# Replacements in a nanobody designed against a DNA repair methyltransferase

The target was methylated-DNA--protein-cysteine methyltransferase from *Methanocaldococcus jannaschii*.

Target sequence: MIIQIEEYFIGMIFKGNQLVRNTIPLRREEIFNFMDGEVVSNPEDEHLKVAEIILKLYFAEIDDKKVRELISYKLEVPEFTKKVLDIVKDIEFGKTLTYGDIAKKLNTSPRAVGMALKRNPLPLIIPCHRVVAKNSLGGYSYGLDKKKFILERERLNMVSFKFNKVY

Starting nanobody, numbered sequentially rather than by an antibody scheme: QVQLQESGGGLVQAGGSLRLSCTTSGFAVSVSDLSWFRQAPGEEREFVGAIDGVYGGTDYADSVEGRFTISRDNAKNTFYLQMNSLKTEDTAVYYCARKRFGARNYRLRESEAVWGQGTQVTVSS

Folding the sequences together gives this model.
């Protein structure tokens, strides 16, 4: 299903009540390159909630650890990809690791890590955008302009989560 | 379609209490950043208070701190402004608003939110 919120389109696939695949928030001209389907005019409250959470993640208005508590999702990926994504879940908001850092932890190559990250079915919820090359952003399925945007928003919001500020 | 509709306004004596409701559709109250503003005749619209949708934290204007409380009922897609110890200077049209995604200030400029139509609150001496 595809849900429109403001100018953004969010693609989602559910099995029962569990999210199994999503897109990042995209413009109308982009969304159909990543997910087929119709835009739902009257989404169910639960689907609308998940789409709004994904949009909050995109703007770095909510922590991904909090999101994984709030929504029901299922990670359906091969075993190696799951090992990579489990490490990615532990990368703190506003922080990064390199492909090499993850490759060392799993005794594998940076290239194999990169290939696994391209298969992440739950972008933002599992923050694969936080994995970068040593001297560049690396890659991102949705484009480096979006990867840069998400990373910049996270850095700006590390100390300024509204209503949860520490003095 | 995103919609917000205020209700519960009316005439109340100073020192009294009133609860405003904002009934919503087209978005999930449980995860939305929501706020109350008010506008007295001849004045600019002023911030009253806000609730962060996910973390549940609240923030209030100094003029209402300790007297007003924001709450919500996610099952009813409704959020509330409980107004206690009302003063004549609280007389205004009260608006509920949802912050647009990506807007960075919860004390919003008008273009950074979707607004309700307003409800009149009149506090008599």
């Amino acid at each position: 299903m595809i849900i429109q919120i403001e100018e953004y389109f969010i693609g989602m696939i559910f099995k029962g009540n569990q999210l199994v695949r999503n897109t990042i928030p995209l413009r109308r001209e982009e969304i159909f390159n990543f997910m087929d389907g119709e835009v739902v005019s009257n989404p169910e409250d639960e689907h609308l909630k998940v789409a709004e959470i994904i949009l909050k993640l995109y703007f770095a208005e909510i922590d991904d650890k909090k999101v994984r508590e709030l929504i029901s999702y299922k990670l359906e990926v091969p075993e190696f990809t799951k090992k990579v994504l489990d490490i990615v879940k532990d990368i703190e908001f506003g922080k990064t690791l390199t492909y090499g850092d993850i490759a060392k932890k799993l005794n594998t190559s940076p290239r194999a890590v990169g290939m696994a990250l391209k298969r992440n079915p739950l972008p933002l919820i599992i923050p694969c955008h936080r994995v970068v090359a040593k001297n560049s952003l690396g890659g991102y399925s949705y484009g480096l302009d979006k990867k840069k945007f998400i990373l910049e928003r996270e850095r700006l919001n590390m100390v300024s989560f509204k209503f949860n500020k520490v003095y | 379609q995103v919609q917000l509709q205020e209700s519960g306004g009316g005439l109340v004596q100073a020192g009294g209490s009133l609860r405003l409701s904002c009934t919503t559709s087209g978005f999930a109250v449980s995860v939305s950043d929501l706020s109350w503003f008010r506008q007295a005749p001849g004045e600019e619209r002023e911030f009253v208070g806000a609730i962060d949708g996910v973390y549940g934290g609240t923030d209030y204007a100094d003029s209402v701190e300790g007297r007003f409380t924001i709450s919500r009922d996610n099952a009813k897609n409704t959020f509330y402004l409980q107004m206690n110890s009302l003063k004549t200077e609280d007389t205004a049209v009260y608006y509920c608003a949802r912050k647009r995604f990506g807007a960075r200030n919860y004390r919003l400029r008008e273009s950074e939110a979707v607004w309700g139509q307003g409800t009149q609150v009149t506090v008599s001496s």

Nothing was measured in a laboratory; all structures and outcomes were computed predictions.

## Lys99Arg and Arg104Leu

In the binder's CDR3, Lys99 formed a salt bridge with target Glu61, while Arg104 grazed target Arg153, Leu156 and Asn157. Versus the starting design, the double mutant was predicted to bind about equally well, and it was not kept. Arg99 preserved the charge and the bridge, though near the target's positive Lys56, and Leu104 remained peripheral.

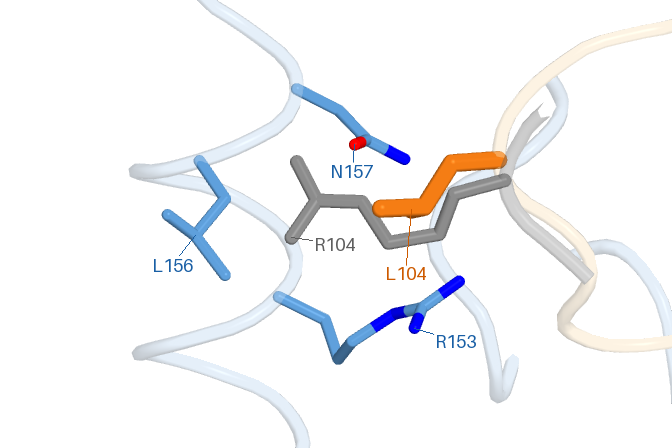
Arg104Leu, with the old side chain in gray, the new in orange, and target Arg153, Leu156 and Asn157 in blue. In every panel, a dashed line is a polar contact in that particular model; some don't hold up in repeat predictions, and the text doesn't count them.

## Arg104Leu

The lightly engaged binder Arg104 was next replaced alone. In the prediction, this made the binder neither tighter nor looser than the current lead. Leucine settled against target Leu156, while binder Arg100 left target Glu6. A small hydrophobic contact at this edge apparently offered little net gain.

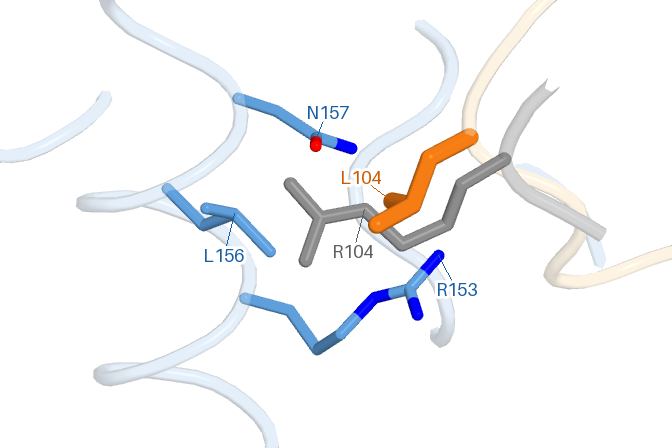
Arg104Leu beside target Arg153, Leu156 and Asn157.

## Phe101Asn

Phe101 of CDR3 lay among target Ile5, Glu6, Glu52, Leu55, Lys56 and Phe59, its backbone hydrogen-bonded to Glu6. Its replacement appeared inconsequential for predicted binding. Asparagine kept the backbone bond, still met Leu55 and Phe59, and added hydrogen bonds to Glu6 and Glu52, which may have compensated for the missing ring.

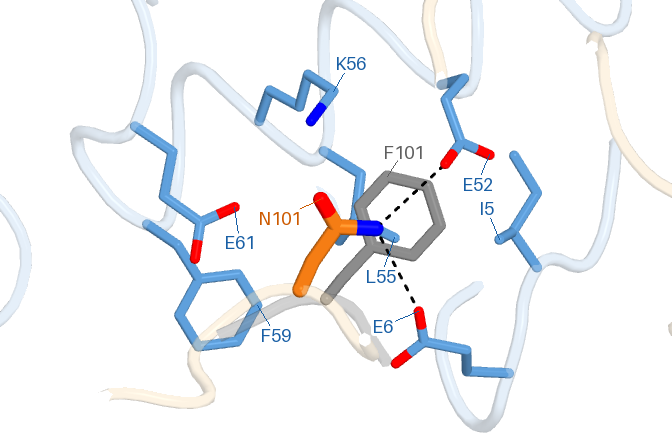
Phe101Asn among target Ile5, Glu6, Glu52, Leu55, Lys56 and Phe59.

## Gly26Tyr, Ala28Lys and Tyr55Thr

In CDR1, Gly26 skimmed target Leu48 and Glu52, while Ala28 met target Lys49 and bonded through its backbone to Glu52. Tyr55 of CDR2 rested against target Ile62 and Phe161 and hydrogen-bonded to the Asp63 backbone. With these replacements, modelled binding worsened greatly.

The binder shifted: Lys28 reached target Asn42 and Leu48, Tyr26 had no stable partner, and Thr55 only brushed target Lys66. Binder Val54 also lost target Ile62 and Lys66. Disturbing both loops probably mattered, but no single replacement could be blamed.

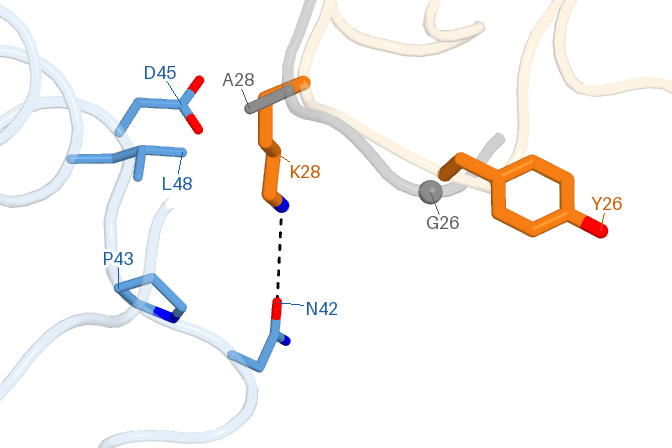
Ala28Lys and Gly26Tyr near target Asn42, Pro43, Asp45 and Leu48, with the old binder laid onto the new pose.

## Asp52Leu, Tyr55Trp and Arg100Asn

Asp52 of CDR2 lightly contacted target Lys162 and Phe163, binder Tyr55 engaged target Ile62, Asp63 and Phe161, and Arg100 of CDR3 leaned on target Glu6. The mutant appeared to compromise predicted binding. In a shifted pose, Trp55 met target Lys66 and Tyr167, Leu52 made only glancing contacts, and Asn100 stayed on Glu6. The rearrangement around CDR2 was a plausible cause, although the replacements were not separated.

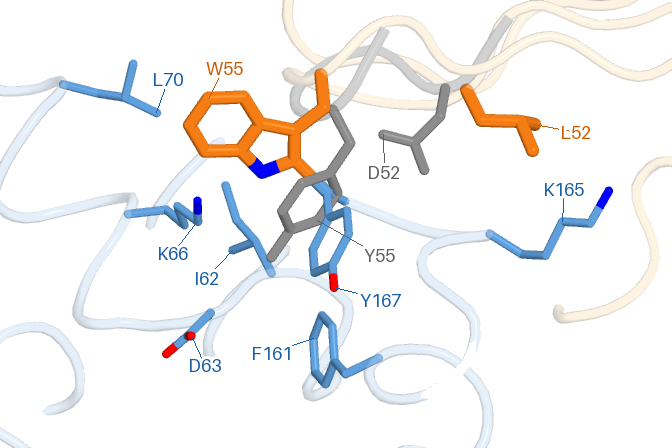
Tyr55Trp and Asp52Leu with target Ile62, Asp63, Lys66, Phe161, Lys165 and Tyr167.

## Lys99His, Arg104Met and Tyr106Glu

Within CDR3, Lys99 paired with target Glu61, Arg104 bordered target Arg153, and Tyr106 grazed target Phe163. Versus the current lead, this mutant was predicted to bind far worse. His99 and Glu106 found no lasting partners, Met104 hardly reached Arg153, and binder Tyr55 lost its contacts. Making the loop more negative near an acidic patch may have contributed.

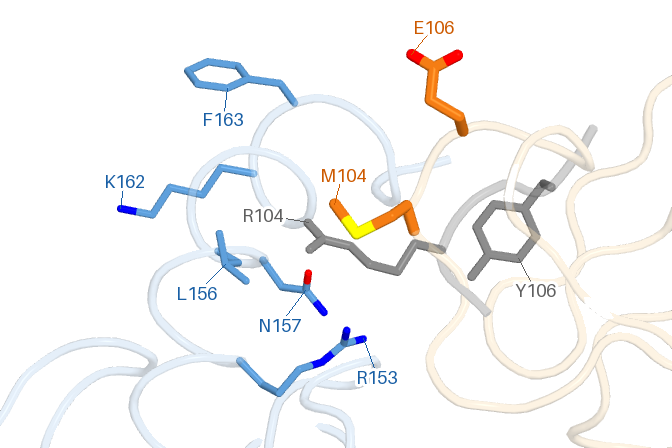
Arg104Met and Tyr106Glu with target Arg153, Leu156, Asn157, Lys162 and Phe163.

## Lys99Ala

Binder Lys99, the partner of target Glu61, was shortened to alanine. The modelled binder was neither tighter nor looser than the current lead. The salt bridge disappeared, while binder Ser32 gained a hydrogen bond to target Glu52 and binder Asp33 a bridge to target Lys162. The original bridge therefore seemed dispensable or readily compensated.

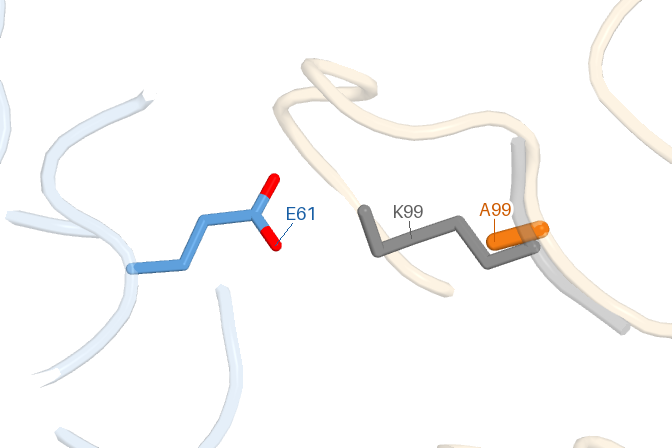
Lys99Ala opposite target Glu61.

## Tyr55Leu

Binder Tyr55, which contacted target Ile62, Phe161 and the Asp63 backbone, was replaced alone. Leucine appeared detrimental to predicted binding. It lay against target Lys66 and retained none of those contacts, suggesting that a smaller aliphatic side chain could not stand in for the ring.

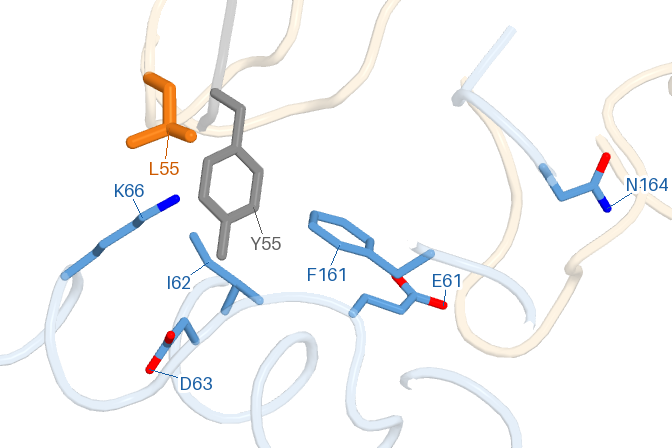
Tyr55Leu with target Ile62, Asp63, Lys66 and Phe161.

## Val31Ile and Lys99Arg

Val31 of CDR1 sat against the target helix at Lys49 and Ile53, and binder Lys99 bridged to target Glu61. Computed binding improved with this pair, and the mutant became the current lead.

Ile31 kept valine's contacts, extended to target Glu52 and formed a backbone hydrogen bond to target Lys56, while Arg99 maintained the bridge. Since Lys99Arg had made no evident difference alongside Arg104Leu, fuller coverage of the helix was the likelier explanation, though Val31Ile was never tested alone.

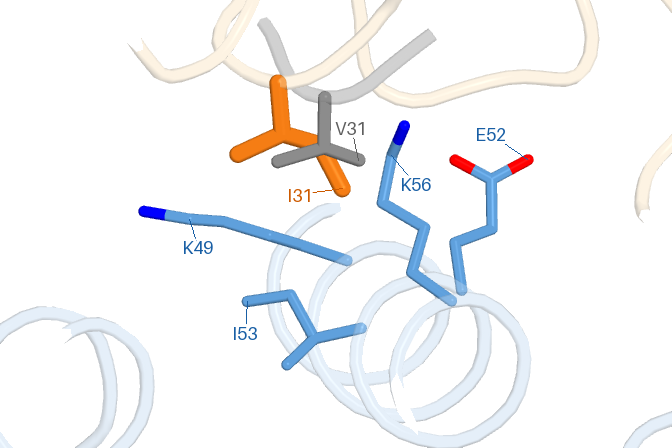
Val31Ile against target Lys49, Glu52, Ile53 and Lys56.

## Ser30Asp

Ser30 of CDR1 made only marginal contact with target Lys49. Its replacement appeared neutral in the prediction and was not adopted. Asp30 formed a salt bridge with Lys49, but binder Gly102 lost its backbone bond to target Arg153. Surface ion pairs often return little more than the cost of shedding water, which may have applied here.

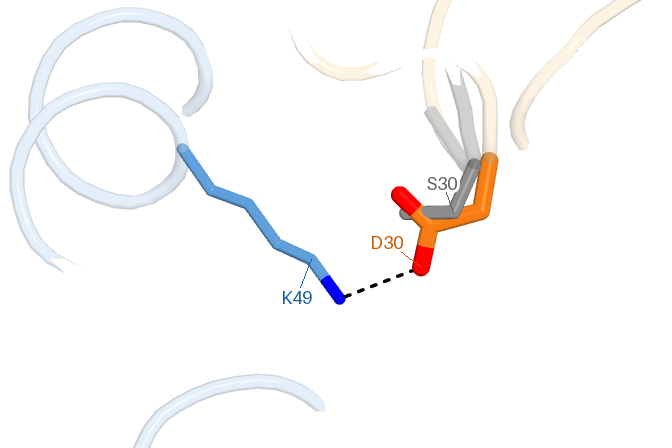
Ser30Asp beside target Lys49.

## Asp52Asn

Binder Asp52 lay at the fringe of target Phe163 and Asn164. Versus the current lead, the asparagine mutant was predicted to bind slightly better, and it was carried forward. Asn52 hydrogen-bonded to Asn164 and the Phe163 backbone. An amide can donate hydrogen bonds where a carboxylate cannot, which probably suited this loop.

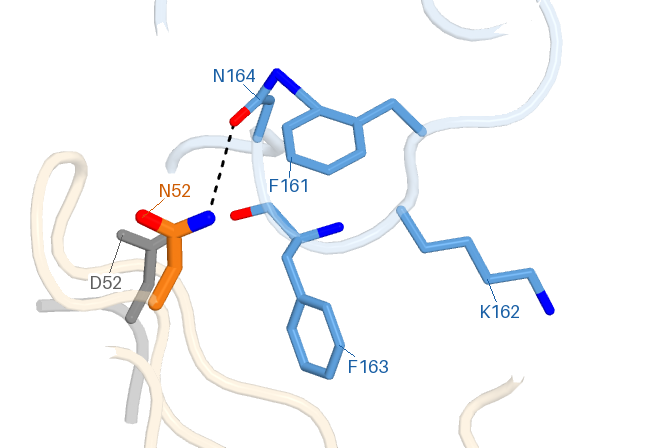
Asp52Asn with target Phe161, Lys162, Phe163 and Asn164.

## Ser30Asp, Arg107Tyr and Glu112Tyr

Binder Ser30 brushed target Lys49, whereas Arg107 and Glu112 of CDR3 had no consistent target contact. Together, the replacements gave a slightly tighter predicted binder, which became the current lead. Asp30 bridged to Lys49, Tyr107 just reached target Val166, and Tyr112 remained unengaged; binder Arg100 lost its bridges to target Glu6 and Glu7. Because Ser30Asp alone had been neutral earlier, these contacts did not explain the gain.

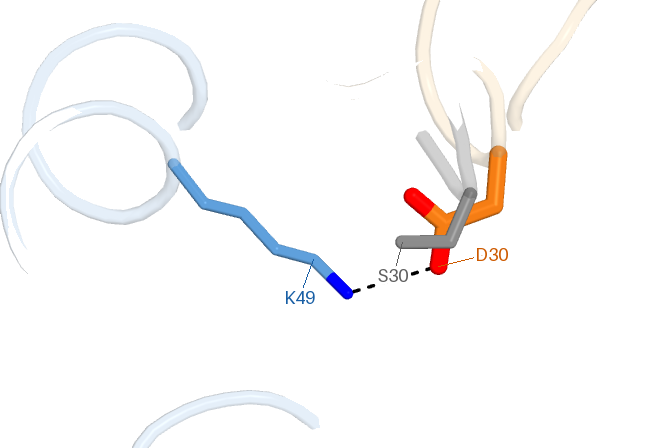
Ser30Asp facing target Lys49.

## Phe27Val, Asp30Gln and Asp59Ser

In CDR1, Phe27 skimmed target Leu48 and Glu52 and Asp30 paired with target Lys49; Asp59 of CDR2 grazed target Lys165. The combination appeared inconsequential for modelled binding. Val27 stayed peripheral, Gln30 gave up the bridge, and Ser59 met target Phe163, so small gains and losses may have cancelled.

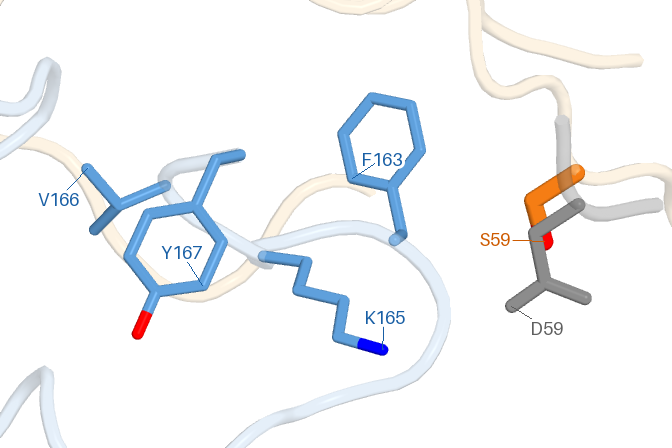
Asp59Ser with target Phe163, Lys165, Val166 and Tyr167.

## Asp30Ser, Phe101Pro and Tyr107Arg

This mutant reverted binder Asp30, paired with target Lys49, and binder Tyr107, close to target Val166. It also replaced binder Phe101, lodged between target Ile5, Glu6 and the helix bearing Leu55. Predicted binding worsened.

Ser30 lost the bridge and Arg107 rested on Val166. Pro101 retained only target Glu6, Leu55 and Phe59 and, lacking an amide hydrogen, lost the backbone bond that asparagine had preserved. That loss was a plausible cause, but the reversions could not be excluded.

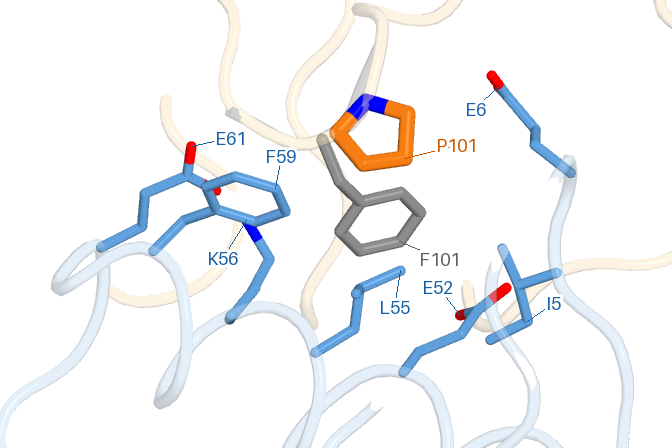
Phe101Pro among target Ile5, Glu6, Glu52, Leu55, Lys56 and Phe59.

## Tyr106Pro

Tyr106 of CDR3 now lay against target Asn164 and Val166. Proline appeared to boost predicted binding slightly and was carried forward. Pro106 had no persistent target contact, but binder Arg104 gained a hydrogen bond to the target Leu156 backbone, and binder Arg99 lost both its bridge to target Glu61 and its proximity to the like-charged Lys56. Proline may have acted indirectly by restricting the loop's shape.

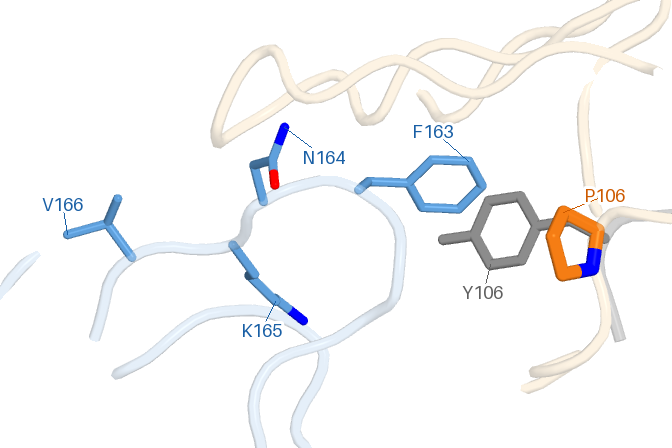
Tyr106Pro near target Phe163, Asn164, Lys165 and Val166.

## Tyr55Trp

In the current lead, binder Tyr55 contacted target Ile62 and the Asp63 backbone. The tryptophan mutant was predicted to bind about equally well, and tyrosine stayed. Trp55 instead lay against target Glu61, Phe161 and Asn164, with a backbone hydrogen bond to Asn164. A large aromatic surface could apparently make up for the lost contacts.

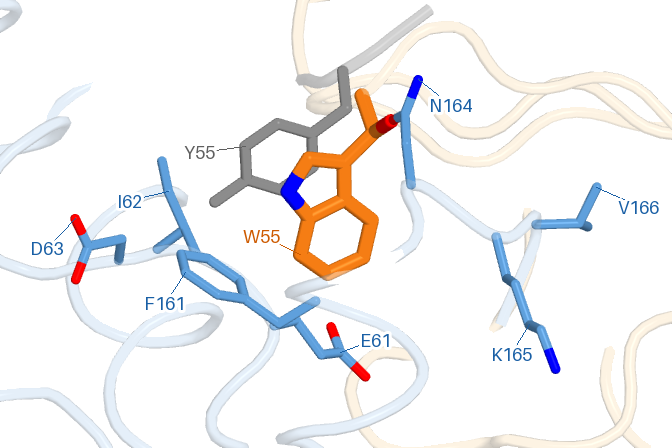
Tyr55Trp with target Glu61, Ile62, Asp63, Phe161 and Asn164.

## Gly102Arg

Gly102 of CDR3 hydrogen-bonded through its backbone to target Glu61 and Arg153. Arginine made the modelled binder looser than the current lead. The pose shifted, and Arg102 reached target Tyr8 and Phe59 but lost the Glu61 bond and approached the target's Arg27. Added bulk and charge repulsion probably outweighed the new contacts.

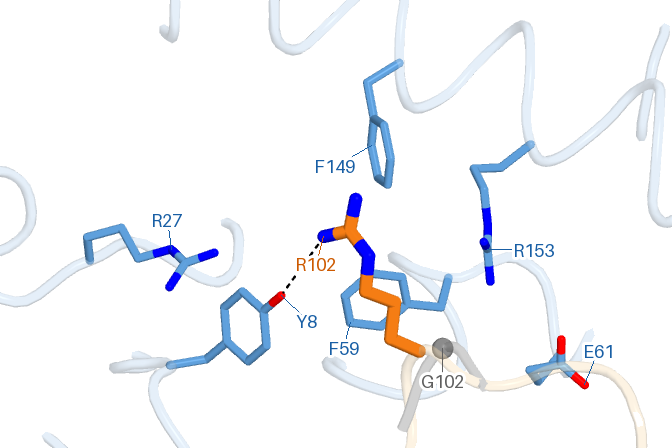
Gly102Arg with target Tyr8, Arg27, Phe59, Glu61 and Arg153.

## Tyr55Ile

Binder Tyr55, still engaging target Ile62 and Asp63, was changed to isoleucine. The replacement appeared detrimental to computed binding. Ile55 traded those partners for target Phe161 and Asn164, and binder Arg104 lost its bond to target Leu156. As with leucine, hydrophobicity without a ring seemed insufficient.

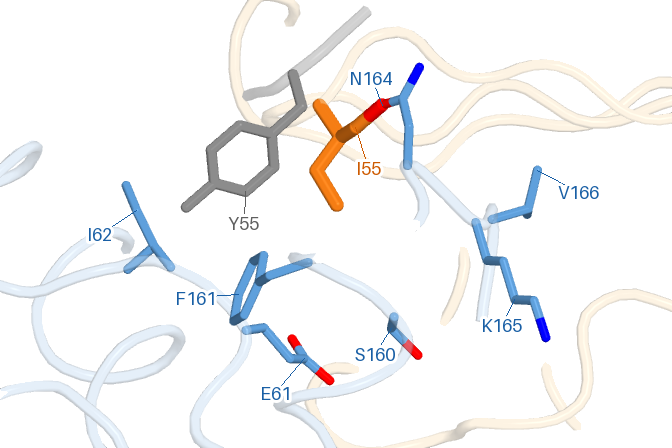
Tyr55Ile with target Glu61, Ile62, Phe161 and Asn164.

## The final design and the target's preferences

The best design was the lead established by Tyr106Pro. It carried Ser30Asp, Val31Ile, Asp52Asn, Lys99Arg, Tyr106Pro, Arg107Tyr and Glu112Tyr, and was predicted to bind far better than the start, with a confidently modelled interface.

Final sequence: QVQLQESGGGLVQAGGSLRLSCTTSGFAVDISDLSWFRQAPGEEREFVGAINGVYGGTDYADSVEGRFTISRDNAKNTFYLQMNSLKTEDTAVYYCARRRFGARNPYLRESYAVWGQGTQVTVSS

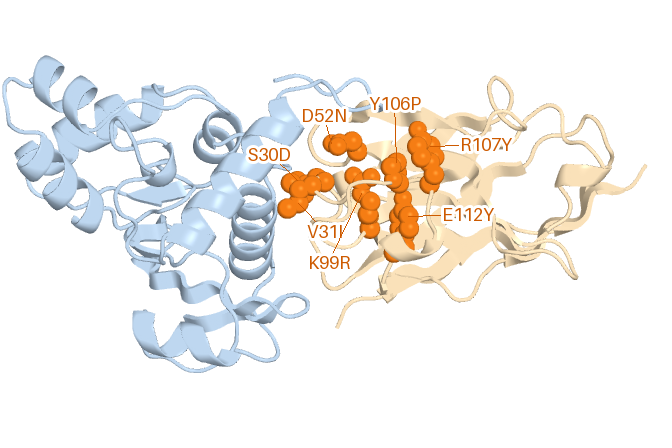
The final complex, with the target in pale blue, the binder in pale orange and side chains differing from the start as orange spheres.

The predictions favored a binder that covered the target helix from Lys49 to Phe59 and the loop after it. In CDR1, Ala28 and the branched, hydrophobic Ile31 lay on that helix, while Asp30 and Asp33 paired with target Lys49 and Lys56, although the Asp30 bridge seemed optional. In CDR2, they favored a neutral amide at position 52 near target Phe163 and an aromatic residue at 55, beside the Val54 contact with target Ile62.

In CDR3, Arg98 paired with target Glu52, and backbone hydrogen bonds seemed especially valuable. Binder position 101 accepted phenylalanine or asparagine, both bonding to target Glu6, and glycine at 102 bonded to target Glu61 and Arg153. Binder positions 99 and 104 tolerated individual changes, and proline was slightly preferred at 106.

The predictions argued against aliphatic residues at binder position 55 and arginine at 102. With less certainty, because the replacements came in groups, they also disfavored proline at 101, bulky residues at 26 and 28, leucine at 52 and a markedly more negative CDR3.